The starting design was a 63-residue minibinder, a short strand followed by two helices, set against a PKD domain-containing protein from Actinomadura.

Target: MFVTPPPKTPTADVVAMAWASFELPAPSPHTNPSGRSWVALPTYLWVDPSGWRPLRARAAVDGQTVTMTGTPRRVEWSLGDGAVGCDGPGTPYRPGGPPSNCSYAYRRSGSYTVTATAYYSVSWTCEGACDARGGTYGTFPVSASTSLTVQEIQTRTTG

Starting binder: MEVKMNSSEERKEKIKELLKRLAKKMIKFMKGFEKAGFEDSKEAEEMMKQFMEIYEILKKMAQ

Structure prediction before any mutation:
Amino acid sequence: MFVTPPPKTPTADVVAMAWASFELPAPSPHTNPSGRSWVALPTYLWVDPSGWRPLRARAAVDGQTVTMTGTPRRVEWSLGDGAVGCDGPGTPYRPGGPPSNCSYAYRRSGSYTVTATAYYSVSWTCEGACDARGGTYGTFPVSASTSLTVQEIQTRTTG
Amino acid sequence: MEVKMNSSEERKEKIKELLKRLAKKMIKFMKGFEKAGFEDSKEAEEMMKQFMEIYEILKKMAQ
């Protein structure tokens, strides 16, 4: 009968190293129209899709390789006039492109800070002489903001 | 990719750098909760507990 020798470094230590080296980028928020919109006009909300992908970091110690994975799940938009949750990065405007799946129509004119908060699910796996094969760390927010001036073309309130 | 260094001194310096990166990451996430209006939420509290656990592990490795 053979017993596996105990690992010199706990897997948790290797996970801690991988986690500390791991970076989750802030979203790049955009609107269409950019910088300005109008009351009752649907404003497209989107983040740069190039960052909407699984992100990974690795640590390898004493025959253990831990891979941390951060997966963007959703964006919560704080709009000053309200809030919108979107399950993806939104749809950037393109001529002839698909309609937006992430938009908001302002009810009041004003100067607003538009904040996108991207939520990442974080998990890890371990290959080699590991104490455990994987785990999760839950969900982590990263925020960034842009400005939007909303003007009236037509009021949506009763006149 | 991070790998174990050839000397104890090099390992300690790398861990100290990782501690700095962890602290900056904690601040970034707390600002994210603050901007979203959830700085006092259960989610923010759980994140802080996880960061403190990781911090203590790395701190012990740097000793």
């Amino acid at each position: 009968m053979f017993v596996t020798p105990p690992p010199k470094t706990p897997t948790a230590d290797v996970v801690a190293m991988a986690w500390a080296s791991f970076e989750l980028p802030a979203p790049s928020p955009h609107t269409n129209p950019s910088g300005r919109s109008w009351v009752a006009l649907p404003t497209y909300l989107w983040v740069d899709p190039s960052g909407w992908r699984p992100l990974r970091a690795r640590a390898a110690v004493d025959g253990q390789t831990v891979t941390m994975t951060g997966t963007p799940r959703r964006v919560e938009w704080s709009l000053g006039d309200g809030a919108v949750g979107c399950d993806g990065p939104g749809t950037p405007y393109r001529p002839g492109g698909p309609p937006s799946n992430c938009s908001y129509a302002y009810r009041r004119s004003g100067s607003y800070t538009v904040t996108a908060t991207a939520y990442y699910s974080v998990s890890w796996t371990c290959e080699g002489a590991c104490d455990a094969r994987g785990g999760t760390y839950g969900t982590f927010p990263v925020s960034a903001s842009t400005s939007l001036t909303v003007q009236e073309i037509q009021t949506r309130t009763t006149g | 990719m991070e790998v174990k260094m050839n000397s104890s001194e090099e390992r300690k310096e790398k861990i100290k750098e990782l501690l700095k990166r962890l602290a900056k990451k904690m601040i970034k996430f707390m600002k994210g909760f603050e901007k979203a209006g959830f700085e006092d939420s259960k989610e923010a509290e759980e994140m802080m507990k996880q960061f403190m656990e990781i911090y203590e592990i790395l701190k012990k490795m740097a000793q």

The binder's strand made a backbone hydrogen bond to target Arg58, while both helices lay across the target helix bearing Ala16, Met17, Trp19 and Ala20 and reached the strand around Phe140. All structures and outcomes here are model predictions, plausible but never checked by experiment.

The first mutant combined Val3Leu, Met5Ile and Phe38Glu, and predicted affinity rose. The contacts offered little explanation: neither new strand residue held onto the target, and Glu38 replaced a faint touch on target Tyr119 with a position near the like-charged target Glu76. All three substitutions entered the baseline, the best design so far.

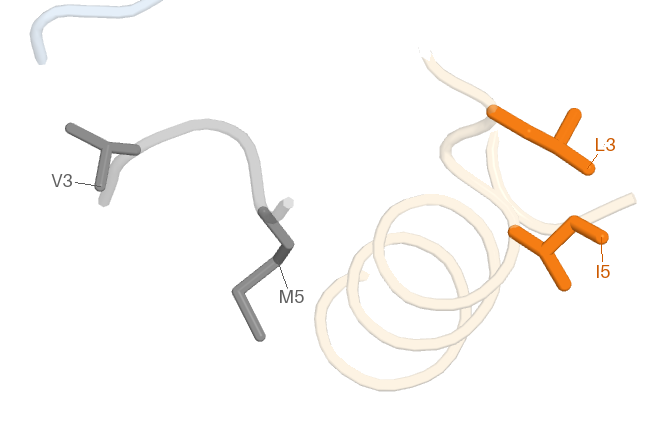
Val3Leu and Met5Ile, with the old binder overlaid on the new pose and no target residue in range; close-ups show old side chains gray, new ones orange and target residues blue. Throughout, dashed lines are the polar contacts of just the one model drawn; the text goes by what most predictions agree on, which may be fewer bonds.

Arg21Tyr lowered predicted affinity. In the first helix, the arginine had rested against target Ser21, hydrogen-bonded to its backbone and formed a salt bridge with target Glu23. Tyrosine kept none of this, probably because a rigid, neutral ring suited that polar edge poorly. Arg21 stayed.

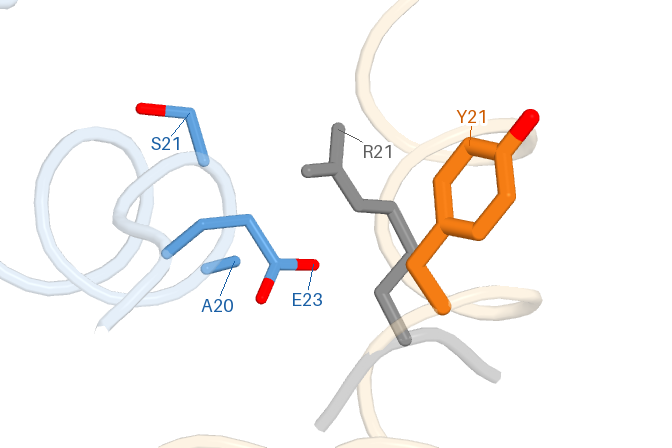
Arg21Tyr with target Ala20, Ser21 and Glu23.

With Gly32Ala, predicted affinity rose. The glycine, also in the first helix, had only skimmed the target, whereas alanine settled against target Pro141 and Val142. The added methyl likely filled a small hydrophobic gap, and alanine also favors a helix more than glycine does. Ala32 joined the baseline.

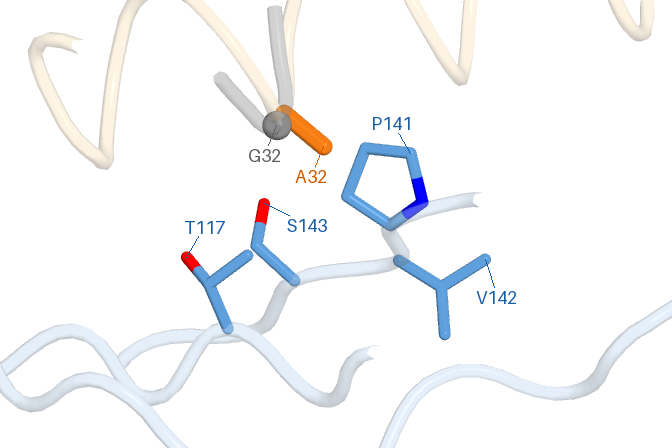
Gly32Ala with target Thr117, Pro141, Val142 and Ser143.

Met61Ile brought a steep fall in predicted affinity. Near the end of the second helix, methionine had lain against target Asp13 and Met17. The mutant could not be placed reliably, so a poor fit for the stiffer, β-branched isoleucine is only a guess. It was discarded.

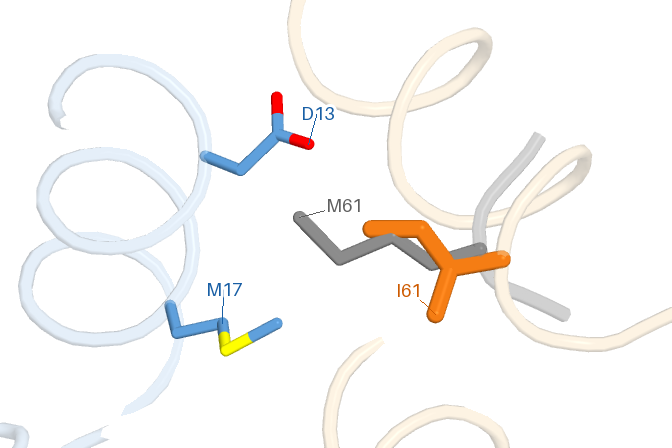
Met61Ile with target Asp13 and Met17.

Predicted affinity also fell with Phe29Thr. From the first helix, the ring had covered a hydrophobic patch of target Trp19, Leu24, Phe140, Pro141 and Val142. Threonine reached only Pro141, and binder Lys28 lost its polar contacts nearby. The patch apparently needed a larger side chain, and Phe29 was retained.

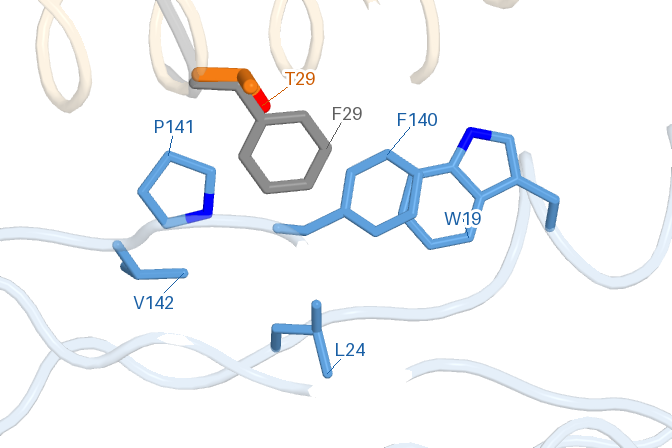
Phe29Thr with target Trp19, Leu24, Phe140, Pro141 and Val142.

The next mutant paired Ala36Arg with Glu43Lys, and predicted affinity fell sharply. At the end of the first helix, alanine had sat against target Thr117; arginine instead leaned on target Tyr119 and hydrogen-bonded to it. Position 43, in the second helix, had no lasting contact either way. These contacts did not account for so large a loss, and neither substitution was kept.

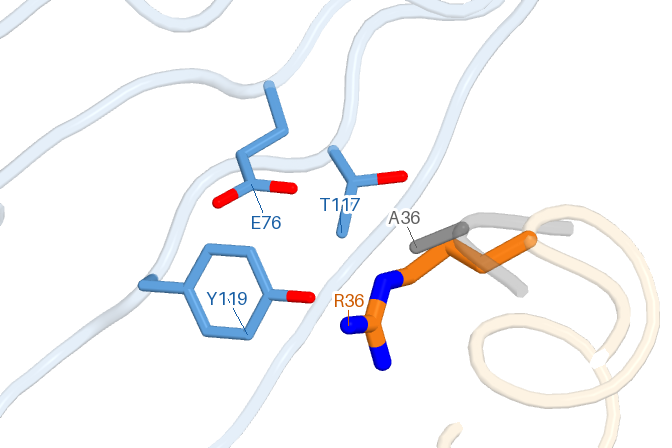
Ala36Arg with target Glu76, Thr117 and Tyr119.

Leu58Val caused a large drop in predicted affinity. Leucine had spanned target Ala16 and Met17 from the second helix, but valine reached only Ala16, and binder Arg11 lost its salt bridge to target Asp62. Shorter reach and a weaker preference for helices were both plausible causes. The baseline kept leucine.

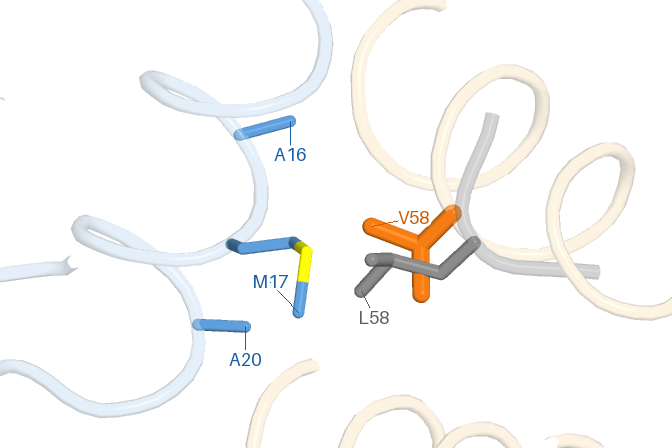
Leu58Val with target Ala16, Met17 and Ala20.

When Phe29Tyr and Met61Arg came together, predicted affinity fell. Tyrosine preserved the phenylalanine's contacts, and arginine preserved the methionine's while adding a touch on target Thr9 and a salt bridge to target Asp13. Burying a hydroxyl or a charge may have cost more than it returned, though the two effects could not be separated. Both were dropped.

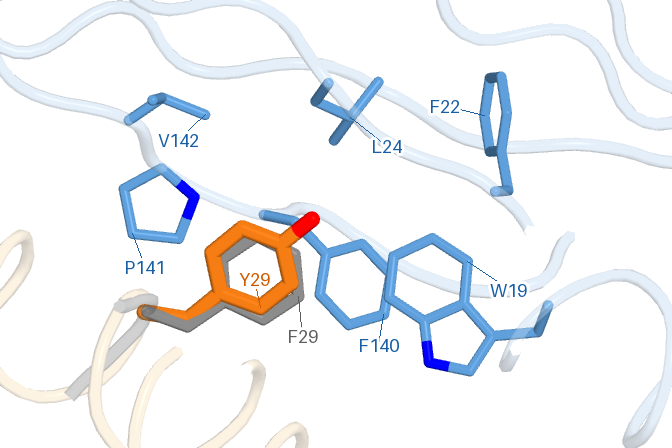
Phe29Tyr with target Trp19, Phe22, Leu24, Phe140, Pro141 and Val142.

Glu38Phe, which restored the original loop residue, lowered predicted affinity. Both side chains merely brushed target Tyr119, but in the mutant, binder Lys35 and Ala36 came away from target Thr115 and Thr117. Glutamate may have suited this fairly exposed loop better, and it stayed. The reversal suggested that Phe38Glu had contributed to the first mutant's gain.

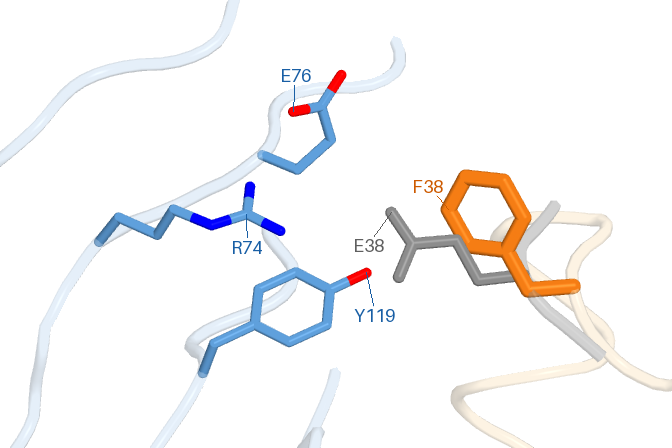
Glu38Phe with target Arg74, Glu76 and Tyr119.

Predicted affinity fell a long way for the combination of Met1Leu, Lys25Leu and Gln50Tyr. The binder adopted a different pose, with none of the three positions engaged. Gone were Met1's backbone pairing with target Arg58, Lys25's hydrogen bonds to the backbone of target Trp19 and Phe22, and Gln50's bond to the backbone of target Tyr137. Leucine's side chain cannot donate lysine's bonds, but no single cause was isolated. The baseline was unchanged.

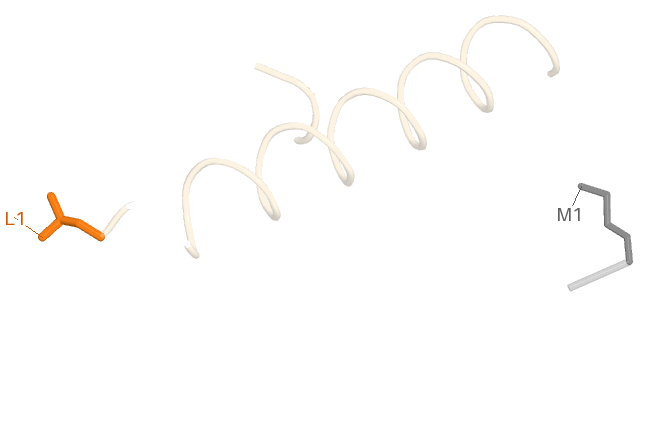
Met1Leu, with the old binder overlaid on the new pose and no target residue near enough to draw.

Met1Gln with Ile54Ala raised predicted affinity. Gln1 kept the backbone pairing with target Arg58, traded contact with target Ser21 for Phe22 and Ala57, and hydrogen-bonded to the backbone of target Glu23. In the second helix, Ala54 only grazed target Ala16 and Trp19, where isoleucine had pressed against them. The new polar anchor may have helped, or the smaller residue may have let the helices settle. Both were carried forward.

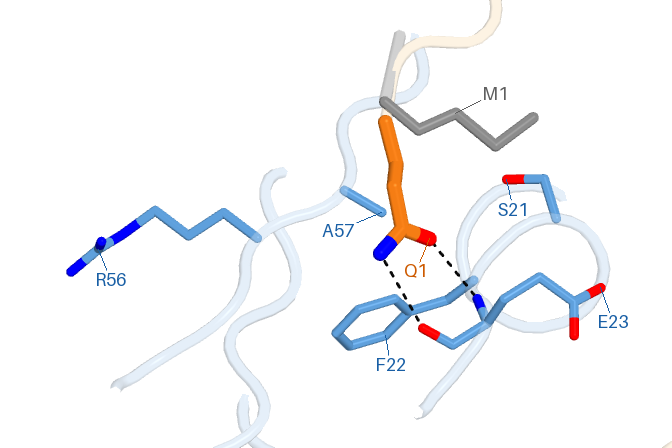
Met1Gln with target Ser21, Phe22, Glu23, Arg56 and Ala57.

Lys28Arg left predicted affinity about level. Arginine kept this first-helix position's hydrogen bond to the backbone of target Leu24 and gained a salt bridge with target Glu23, but lost contact with target Val142. The exchange seemed to be an even one, and Lys28 remained.

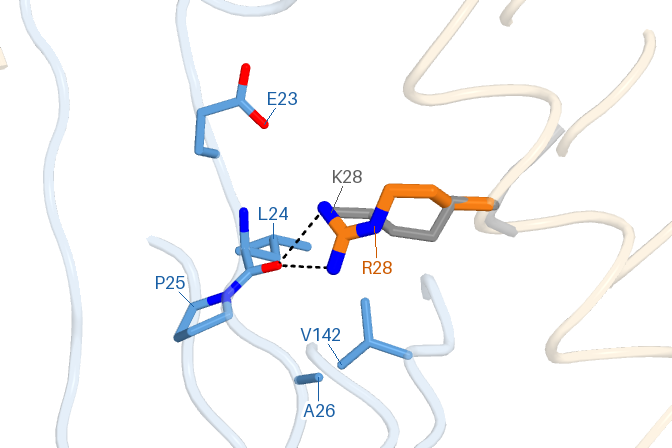
Lys28Arg with target Glu23, Leu24, Pro25, Ala26 and Val142.

Glu34Lys made no real difference to predicted affinity. Neither residue engaged the target from this spot on the first helix, which probably explains why the charge reversal was tolerated, even though binder Lys28 slipped off target Leu24 and Val142. It was not adopted.

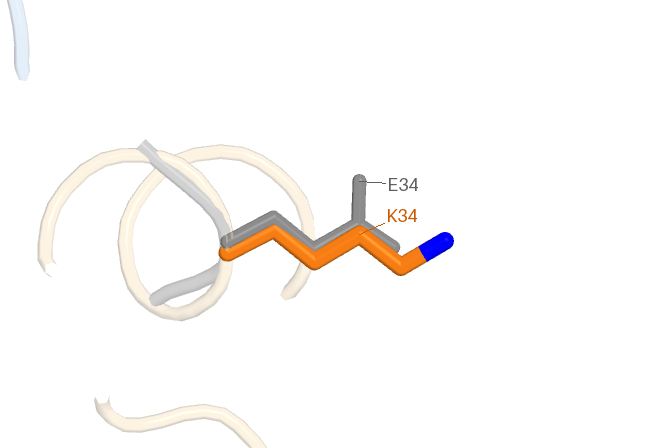
Glu34Lys, with no target residue near enough to draw.

Predicted affinity held steady with Gln50Asn. Both amides lay against target Tyr137 and hydrogen-bonded to it, the shorter asparagine using its backbone. Gains and losses elsewhere appeared to cancel, and the baseline kept glutamine.

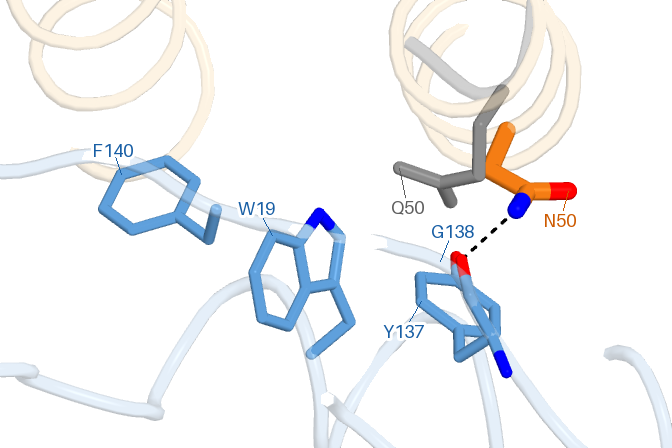
Gln50Asn with target Trp19, Tyr137, Gly138 and Phe140.

A mutant carrying Arg11His, Lys25Arg and Ala54Val showed a severe fall in predicted affinity. Histidine gave up the first helix's salt bridge to target Asp62. Arg25 kept lysine's contacts and added a bond to the backbone of target Ala20, while Val54 regained contact with target Ala16 and Trp19. The missing salt bridge or crowding by the larger residues could have been responsible. All three were set aside.

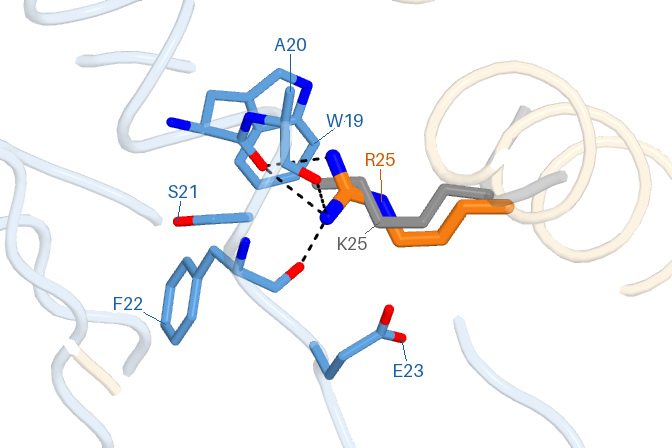
Lys25Arg with target Trp19, Ala20, Ser21, Phe22 and Glu23.

Arg21Lys, Glu38Arg and Met61Asn together left predicted affinity essentially unchanged. Lys21 largely lost arginine's hold on target Ser21 and Glu23. By then Glu38 had a salt bridge to target Arg74; Arg38 paired with target Glu76 instead, keeping a hydrogen bond to target Tyr119. Asn61 stayed against target Met17 and hydrogen-bonded to target Asp13. Losses may have offset gains, and the baseline stood.

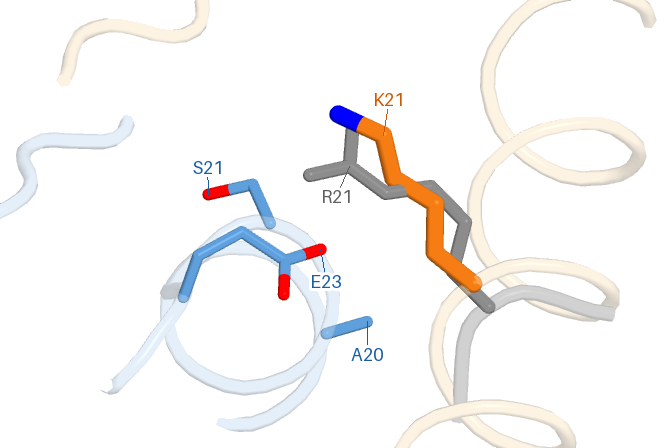
Arg21Lys with target Ala20, Ser21 and Glu23.

With Glu2Thr and Leu18Phe, predicted affinity fell heavily. Glu2 had formed a salt bridge from the strand to target Arg58, and Leu18 had nestled from the first helix against target Met17, Ala20 and Ser21. No dependable pose emerged, leaving the lost charge and the bulkier ring as possible causes. Neither was kept.

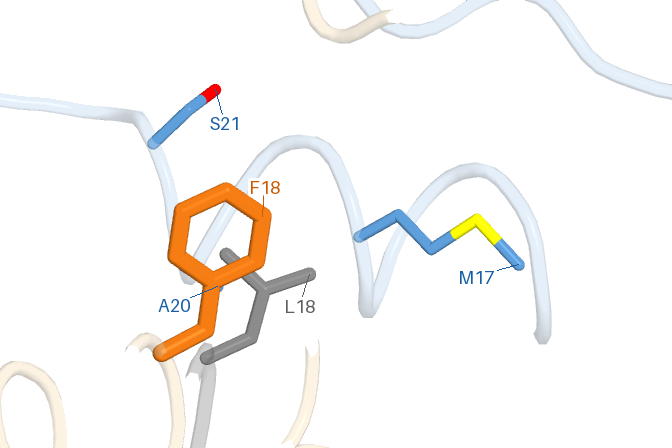
Leu18Phe with target Met17, Ala20 and Ser21.

The best design overall carried Met1Gln, Val3Leu, Met5Ile, Gly32Ala, Phe38Glu and Ile54Ala. Its predicted affinity was far above that of the start, and its interface was modelled with confidence.

Final binder: QELKINSSEERKEKIKELLKRLAKKMIKFMKAFEKAGEEDSKEAEEMMKQFMEAYEILKKMAQ

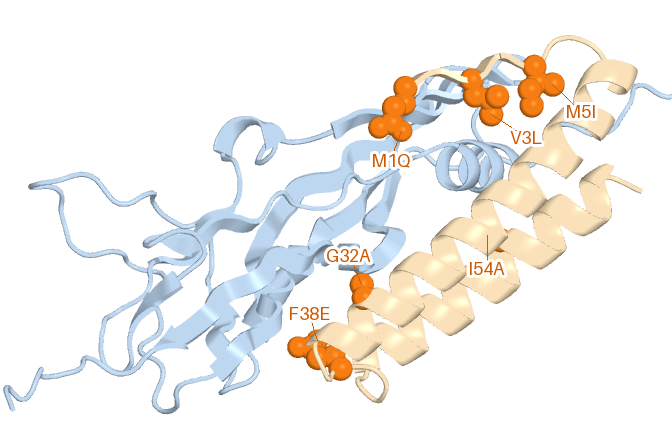
The final complex, with the target pale blue, the binder pale orange and side chains that differ from the start as orange spheres.

The predictions favored a binder that covered two hydrophobic areas of this target. Around target Ala16, Met17 and Ala20, that meant aliphatic side chains: binder Leu58 and Met61, supported by Leu3, Ile15, Leu18 and Ile57. Around target Trp19 and Phe140 to Val142, it meant a large nonpolar ring at binder position 29 and alanine at 32. Alanine also served at 36 and 54, although the evidence there came from combined substitutions.

Around these areas, the favored design paired its strand with target Arg58 and Ala60, placed Gln1 and Lys25 where they could bond to target backbone, and matched binder Glu2, Arg11 and Arg21 to target Arg58, Asp62 and Glu23. Position 38 did better charged than aromatic, while 28 accepted lysine or arginine, 34 either charge, and 50 either amide. The clearest things to avoid were β-branched replacements at 29, 58 and 61, aromatic rings at 21 and 38, and the assumption that an added contact would raise predicted affinity.